Scientist: The target is a DUF3846 domain-containing protein: MALHIRTNLQTTIVNQTTNPDYFYAEDAEDGDIGMTLPAMQKLVGGFIETVRLAKPVVVEKVSYAWLVINEEGKLSGLAFNAIATKLAKLDNSIGISDVIVGDALLLEHGEIN

The starting binder is an antibody Fv: VH: DVQLQESGPGLVKPSQSLSLTCSVTGYSIKKGGDWNWIRQFPGNKLEWMGYITFLGNTDYNPSLKNRVSITRDTSKNQFFLKLNSVTAEDTARYYCTREGKYSSYWGQGTLVTVSA VL: DIVMTQSQKFMSTSVGDRVSITCKASQNVNNVLAWYQQKPGQSPKLLIYSATNRQTGVPDRFTGSGSGTDFTLTINNMKSEDLADYFCQQSFALPYTFGAGTKLELK

Here is the predicted structure of the unmutated complex.
Amino acid sequence: MALHIRTNLQTTIVNQTTNPDYFYAEDAEDGDIGMTLPAMQKLVGGFIETVRLAKPVVVEKVSYAWLVINEEGKLSGLAFNAIATKLAKLDNSIGISDVIVGDALLLEHGEIN
Amino acid sequence: DVQLQESGPGLVKPSQSLSLTCSVTGYSIKKGGDWNWIRQFPGNKLEWMGYITFLGNTDYNPSLKNRVSITRDTSKNQFFLKLNSVTAEDTARYYCTREGKYSSYWGQGTLVTVSA
Amino acid sequence: DIVMTQSQKFMSTSVGDRVSITCKASQNVNNVLAWYQQKPGQSPKLLIYSATNRQTGVPDRFTGSGSGTDFTLTINNMKSEDLADYFCQQSFALPYTFGAGTKLELK
Repeated sequence: MALHIRTNLQTTIVNQTTNPDYFYAEDAEDGDIGMTLPAMQKLVGGFIETVRLAKPVVVEKVSYAWLVINEEGKLSGLAFNAIATKLAKLDNSIGISDVIVGDALLLEHGEIN
Repeated sequence: DVQLQESGPGLVKPSQSLSLTCSVTGYSIKKGGDWNWIRQFPGNKLEWMGYITFLGNTDYNPSLKNRVSITRDTSKNQFFLKLNSVTAEDTARYYCTREGKYSSYWGQGTLVTVSA
Repeated sequence: DIVMTQSQKFMSTSVGDRVSITCKASQNVNNVLAWYQQKPGQSPKLLIYSATNRQTGVPDRFTGSGSGTDFTLTINNMKSEDLADYFCQQSFALPYTFGAGTKLELK
């Protein structure tokens, strides 16, 4: 399960039920698991960077361990993401004067493929 | 089928460095996942040591942070453990693993003994 | 660090028994808890993920329950091949931590 965090502060649940093409099958034998790289890139709008949250975010009893962001968002001039910036600062994943731009994802532990 | 195999010296002298290789077949370590080292002490206690992600990021157990490093060679589909300044307390069976929400892949483990 | 406590180091049992192995987390780990089985000379094998879900190929006599801090692995109709060490592991927060294990033995 993932949360898509938009720069307009909308947050959308993304899962195998709502978006079956964004995830590998739960019983995949080749070791592919969780959200596909193409899906992460599509939702973020480019190449990705991943951050493991030392203290995961729990929303409606789902634990999200990974923050996924646009690797080149500042170079591409993407809009400020207030929610993602707050999460990264609370985890000390970015400096106090730094920001996250562009859409972001939260992913469960073991769902970053 | 994803398979992991540990290799390296089984005997290491105190104060030296322990170096292990994990060889991965059936899956590219740069395609996805987080690639872990876990050790099991005499008496069966398990300790997570750290991982390297498919993007090359690392996180380590704080208890080992100053002694441990995990690296990879994606062209050989291998990742590596280095543990510096070993003592007898580092004697353990060392496993490499790939952890997923729905599955867990473990090597067979390799015994490393630290003895003078 | 989140400490995972398995209060019983050894449990004596008989074939056909119902066995319950407990694991307590020092902090809330939500449902991000796994159970592993380890037989002598083998690596650990995943039995239960996300506290309650059986891994593919695990017999339905294995049941995981609990959330938050209190977790139980239950084996219904225990079989001789179930004699092993059992470990809980949290992967909610770094560092990942394991319980000390519970060894299941015949009476």

Where do they meet?

Colleague: Every structure and effect here is computed rather than measured. H: and L: mark the binder's heavy and light chains, target residues have no prefix, and numbering is sequential along each chain. CDR-H1 and CDR-H3 meet an acidic loop spanning E26 to D32. CDR-H2 lies against T50, R52 and W66, and CDR-L3 against R52, P56 and V58. Both chains touch the target's tail, E108 to N113.

Scientist: Each step builds on the best design so far, the template. What does H:Y51R/L:F92L do to engagement?

Colleague: Predicted engagement is far weaker. H:Y51 rests on R52 and W66, and L:F92 on P56, V58 and S63. The variant cannot be placed reliably, but losing either ring, or bringing a positive charge near R52, could be responsible.

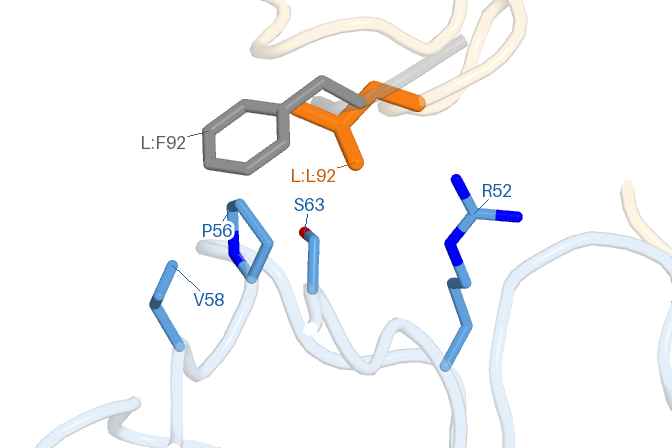
L:F92L beside R52, P56, V58 and S63, with the old side chain gray, the new one orange and target residues blue. Only one of the repeated predictions is pictured each time, with dashes for its possible hydrogen bonds; the text goes by what most predictions agree on, which may be fewer bonds.

Scientist: Does H:D34E/H:N57D make the binder less effective?

Colleague: No, it is predicted to be about equally effective. Both positions start with only glancing contact. The longer H:E34 reaches W66 and I112, hydrogen-bonding to W66, while H:D57 bonds to T50. H:Y102 loses its bond to E111, perhaps offsetting those gains. The template stays.

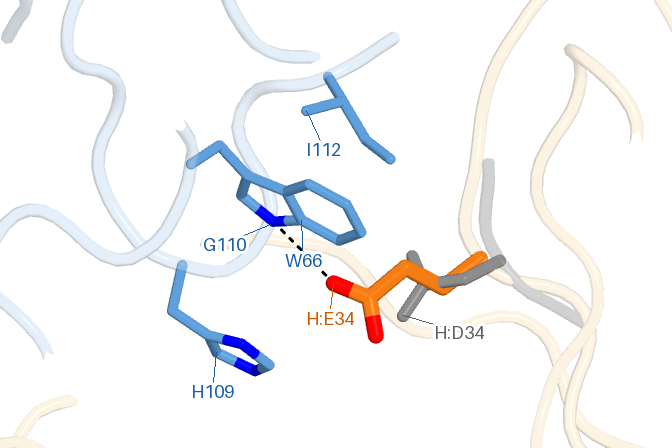
H:D34E with W66, H109, G110 and I112.

Scientist: Does H:D34E/H:F54N/H:G100N improve or spoil binding?

Colleague: It improves predicted binding and becomes the template. H:N54 contacts N113 where phenylalanine lay against I112, and H:N100 puts a side chain against I33, which glycine only grazed. H:E34 makes little contact here. No single mutation can take the credit.

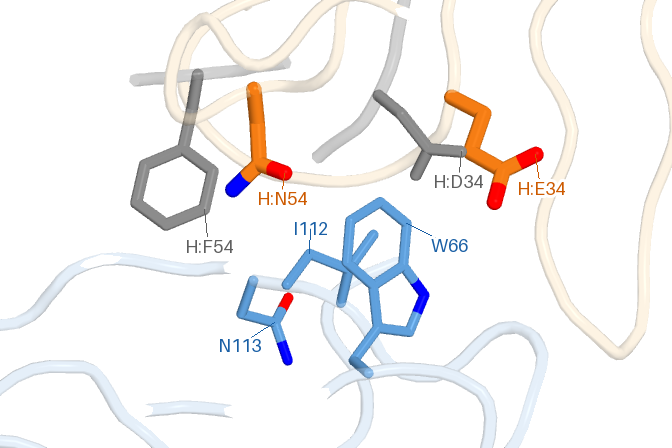
H:F54N/H:D34E with W66, I112 and N113.

Scientist: Does H:K30T/H:T58I/H:Y102R/L:A93E favor binding?

Colleague: It does in the model, and all four carry forward. H:R102 keeps tyrosine's contact with I33 and adds a backbone hydrogen bond to D32. L:E93 reaches K55, whereas alanine skimmed A54 and P56. Both new charges complement their neighbors, though that need not explain the gain. H:30 and H:58 make no lasting contact before or after.

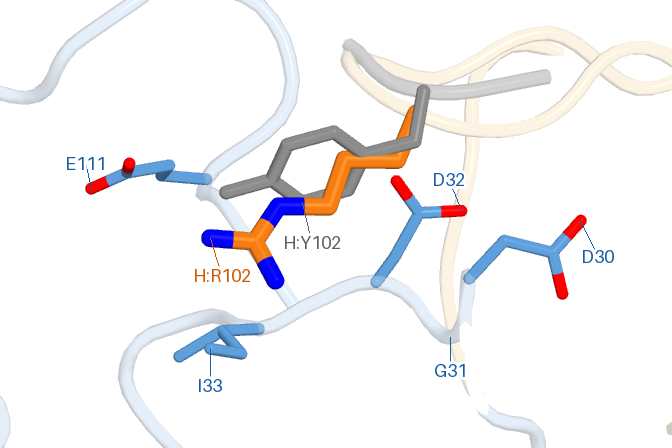
H:Y102R with D30, G31, D32, I33 and E111.

Scientist: I need something at least as good as the template. Does H:S104D/L:T56K clear that bar?

Colleague: Yes, it is predicted to surpass it, and takes its place. Neither new residue holds the target, and L:56 actually gives up D30. The benefit may be indirect: H:V2 now meets D30, and H:Y27 shifts from E26 to D30 and D32.

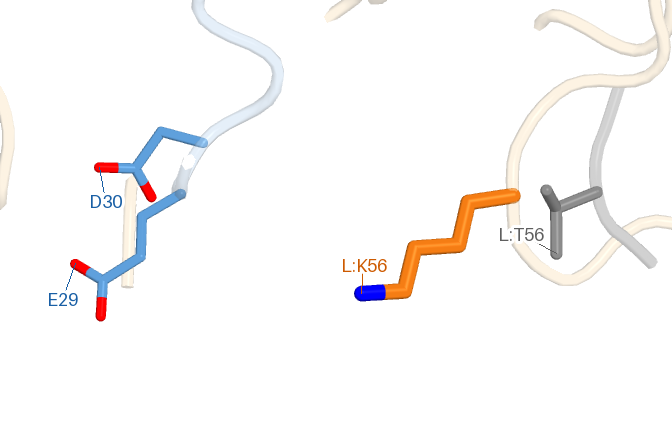
L:T56K with E29 and D30.

Scientist: Is H:Y51E/H:R102H/L:V32Y/L:L94Y beneficial, detrimental or neutral?

Colleague: Strongly detrimental in the prediction, with no dependable pose. The original residues touch W66, the acidic loop, H109 and R52, respectively. Both steps replacing H:Y51 lose the pose, which suggests its ring matters, although other mutations accompany it each time.

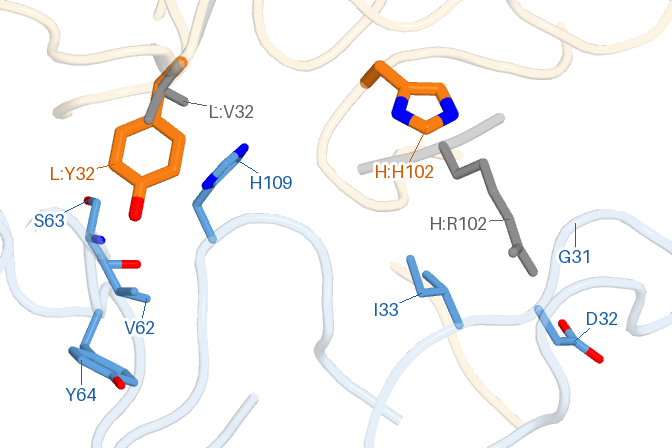
H:R102H/L:V32Y laid onto the template's pose, with D32, I33, Y64 and H109.

Scientist: What happens to engagement with H:E34D/H:N100T/L:E93I?

Colleague: It is expected to be far weaker. H:T100 loses asparagine's hydrogen bond to the G31 backbone and its contact with I33, plausibly because threonine's polar group reaches less far. L:I93 leaves K55, and H:34 remains marginal. The H:K31 salt bridge to D32 also disappears.

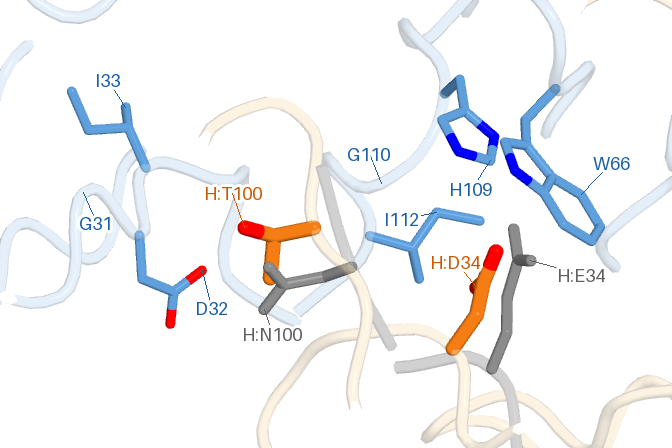
H:N100T/H:E34D with G31, D32, I33 and W66.

Scientist: Is the binder less effective with H:R102T?

Colleague: No, modelled binding is about equal, so the template stays. Threonine keeps the I33 contact but drops arginine's bonds to the E26 and D32 backbones. Those bonds and the positive charge therefore look dispensable.

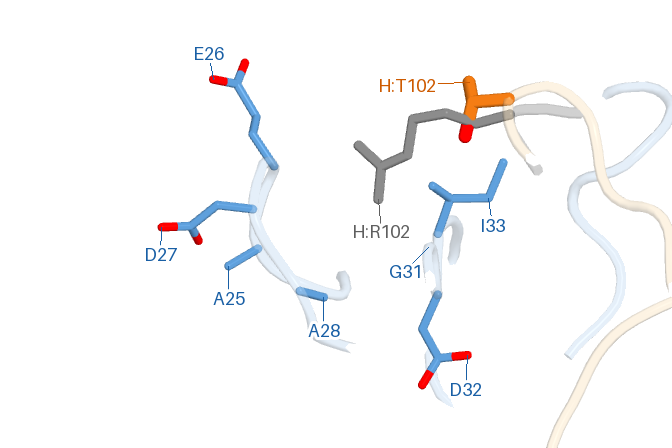
H:R102T with E26, D32 and I33.

Scientist: Does L:E93I alone tend to improve or spoil binding?

Colleague: It improves computed binding and is kept. Isoleucine trades the K55 contact for light touches on R52, A54 and P56. A nonpolar residue may suit that patch, though such sparse contacts explain little. This also points to H:E34D, H:N100T or both as the cause of the earlier loss.

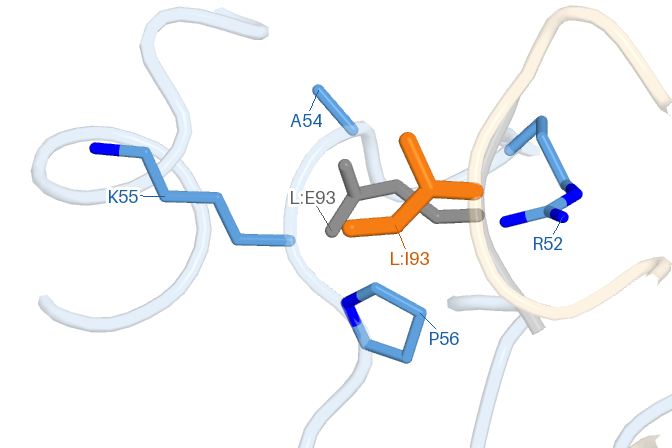
L:E93I with R52, A54, K55 and P56.

Scientist: Does L:Q55R favor or disfavor binding?

Colleague: Neither, by prediction, and it is not kept. Neither residue steadily touches the target, so the added charge apparently finds no partner.

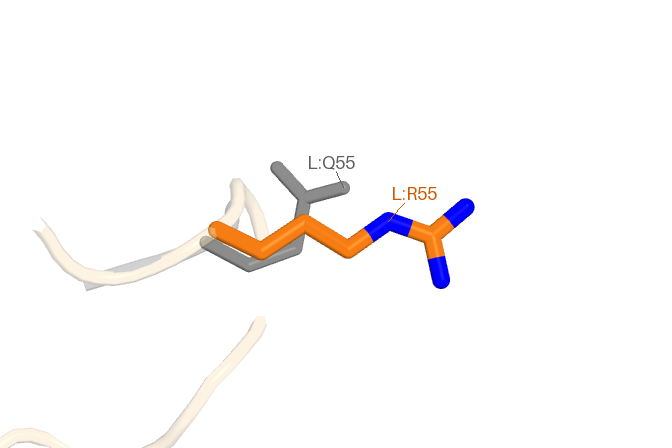
L:Q55R, with no target residue close enough to draw.

Scientist: Does H:L55Y/H:R98Y at least match the template?

Colleague: No, its predicted binding falls short. H:Y55 retains leucine's contacts with I48, T50 and N113, adding I112 and a bond to the N113 backbone. H:Y98 bonds to the G31 backbone instead of D30's and forfeits arginine's salt bridge with D32. Losing that charge pair may outweigh the additions.

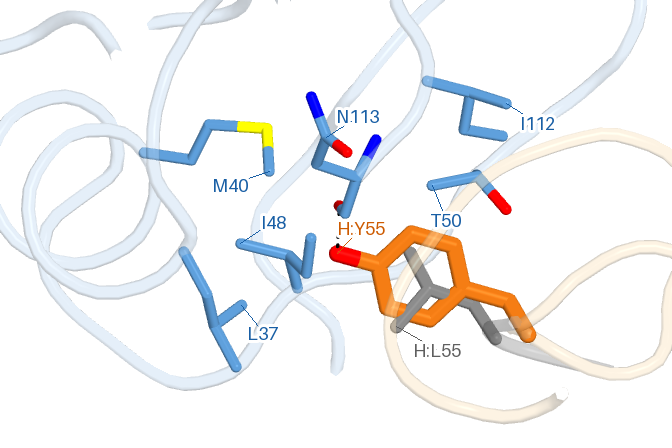
H:L55Y with I48, T50, I112 and N113.

Scientist: How would you label H:K31H/H:N57D/H:S103R?

Colleague: Detrimental to predicted binding. H:H31 hydrogen-bonds to Y24 and D32 but lacks lysine's salt bridge. H:D57 keeps one bond to T50 and loses the one to its backbone, perhaps because aspartate lacks asparagine's donor group. H:R103 extends serine's G31 contact to D30. Their individual effects are unresolved.

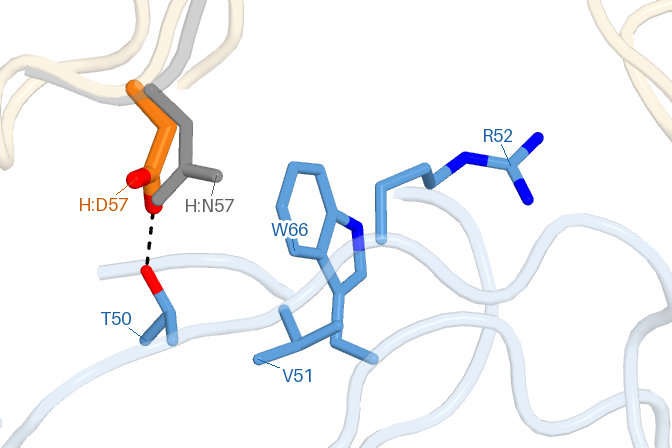
H:N57D with T50, V51, R52 and W66.

Scientist: Predict the consequence of H:Y105F for engagement.

Colleague: Probably no change, so the template stands. Either ring lies against D30 in the model, suggesting the hydroxyl contributes little.

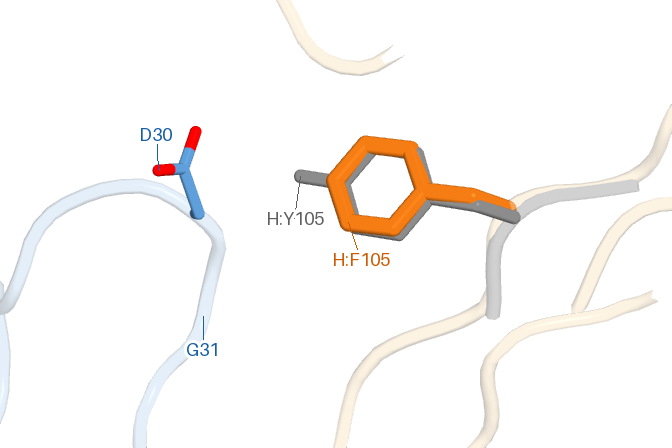
H:Y105F with D30 and G31.

Scientist: Does H:E34V/H:S103K leave the binder less effective?

Colleague: Yes, far less in the prediction. H:V34 loses glutamate's faint touch on W66. H:103 moves from G31 to a salt bridge with D30, but H:V2 and H:Y27 lose D30, and H:K31 switches from D32 to E26. The new charge pair may displace a better arrangement, or H:E34 may matter more than its contacts suggest.

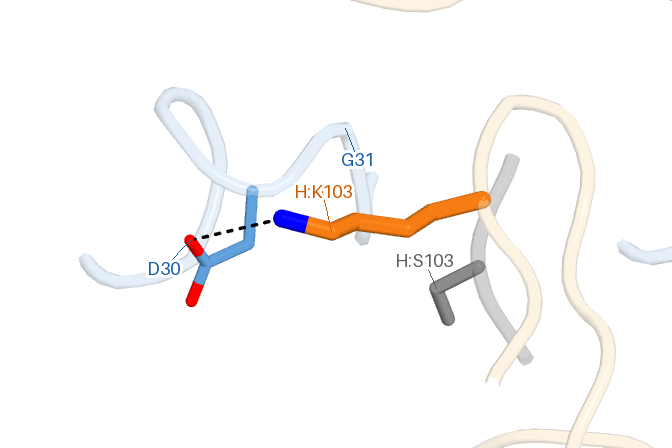
H:S103K with D30 and G31.

Scientist: Does H:G32I help or spoil binding?

Colleague: It badly spoils modelled binding. Glycine just brushes I112 and N113, while isoleucine presses on Y24 and D32. Neighboring H:G33 loses its backbone bond to I112, and H:L55 loses T50. The bulk probably keeps this loop from settling against the tail.

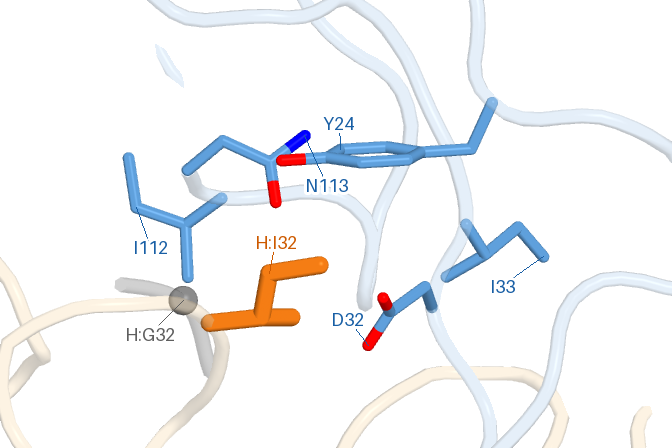
H:G32I with Y24, D32, I112 and N113.

Scientist: Is binding favored or disfavored by H:G26S/L:L94I?

Colleague: Neither, as computed, and the template stays. H:26 still only grazes D30, and L:I94 sits against R52 as its isomer leucine does.

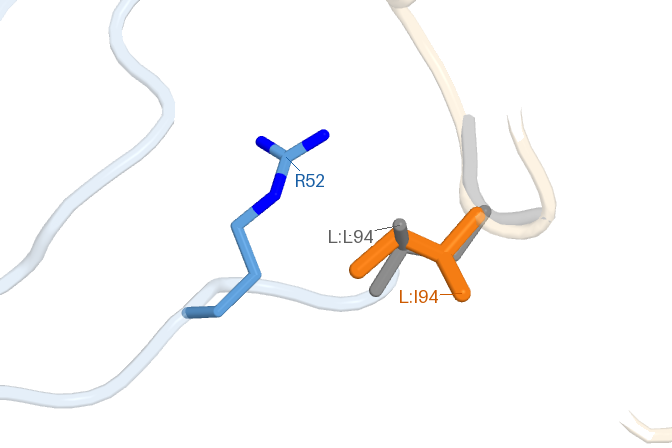
L:L94I with R52.

Scientist: Does H:N54L/L:I93A meet the template's standard?

Colleague: No, it is predicted to fall far short. Leucine's side chain cannot make asparagine's hydrogen bond to the N113 backbone and rests on I112 instead, while H:L55 loses T50 and N113. The smaller L:A93 no longer brushes P56. Either mutation could contribute.

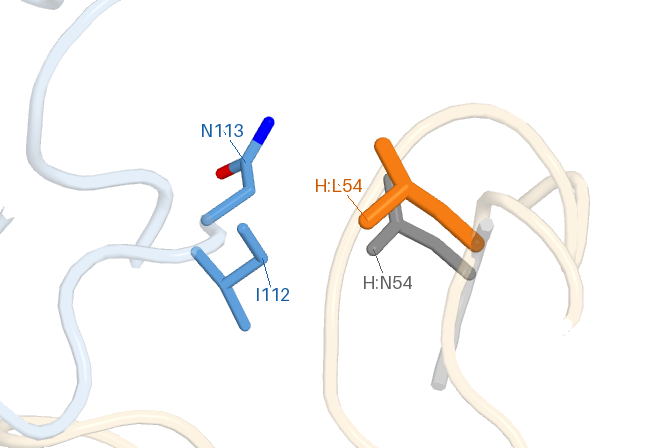
H:N54L with I112 and N113.

Scientist: Which design is best overall?

Colleague: The one carrying H:K30T/H:D34E/H:F54N/H:T58I/H:G100N/H:Y102R/H:S104D and L:T56K/L:A93I. It has a confidently modelled interface and is predicted to bind far better than the start: VH: DVQLQESGPGLVKPSQSLSLTCSVTGYSITKGGEWNWIRQFPGNKLEWMGYITNLGNIDYNPSLKNRVSITRDTSKNQFFLKLNSVTAEDTARYYCTRENKRSDYWGQGTLVTVSA VL: DIVMTQSQKFMSTSVGDRVSITCKASQNVNNVLAWYQQKPGQSPKLLIYSATNRQKGVPDRFTGSGSGTDFTLTINNMKSEDLADYFCQQSFILPYTFGAGTKLELK

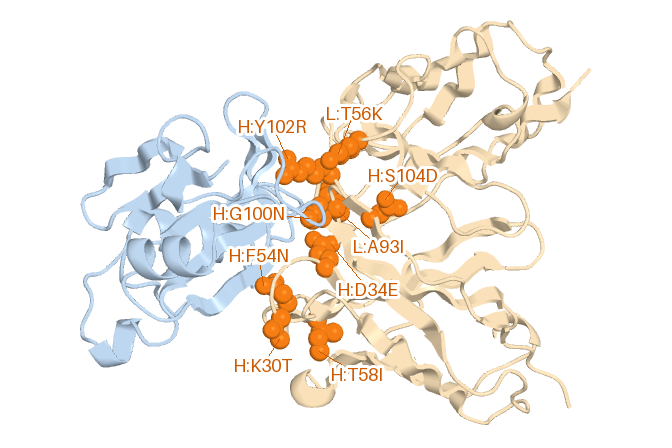
The final complex, with the target pale blue, the binder pale orange and side chains that differ from the start as orange spheres.

Scientist: What does this target want from a binder?

Colleague: At the acidic loop, the predictions favor positive side chains at H:31 and H:98 paired with D32, and asparagine at H:100 against G31 and I33. Along the tail, they favor glycine at H:32 and asparagine at H:54, with H:E34 nearby, while H:K101 pairs with E108 and L:S91 bonds to H109. Across the strands, they favor aromatic H:Y51 and L:F92 and the amide of H:N57, with nonpolar L:I93 alongside. Most of these preferences are inferred from contacts or combined mutations.

H:102 tolerates threonine, and H:105 and L:94 accept conservative swaps. The predictions argue against bulk at H:32 and, less certainly, against long positive side chains at H:103 or new contacts that cost a salt bridge to D32.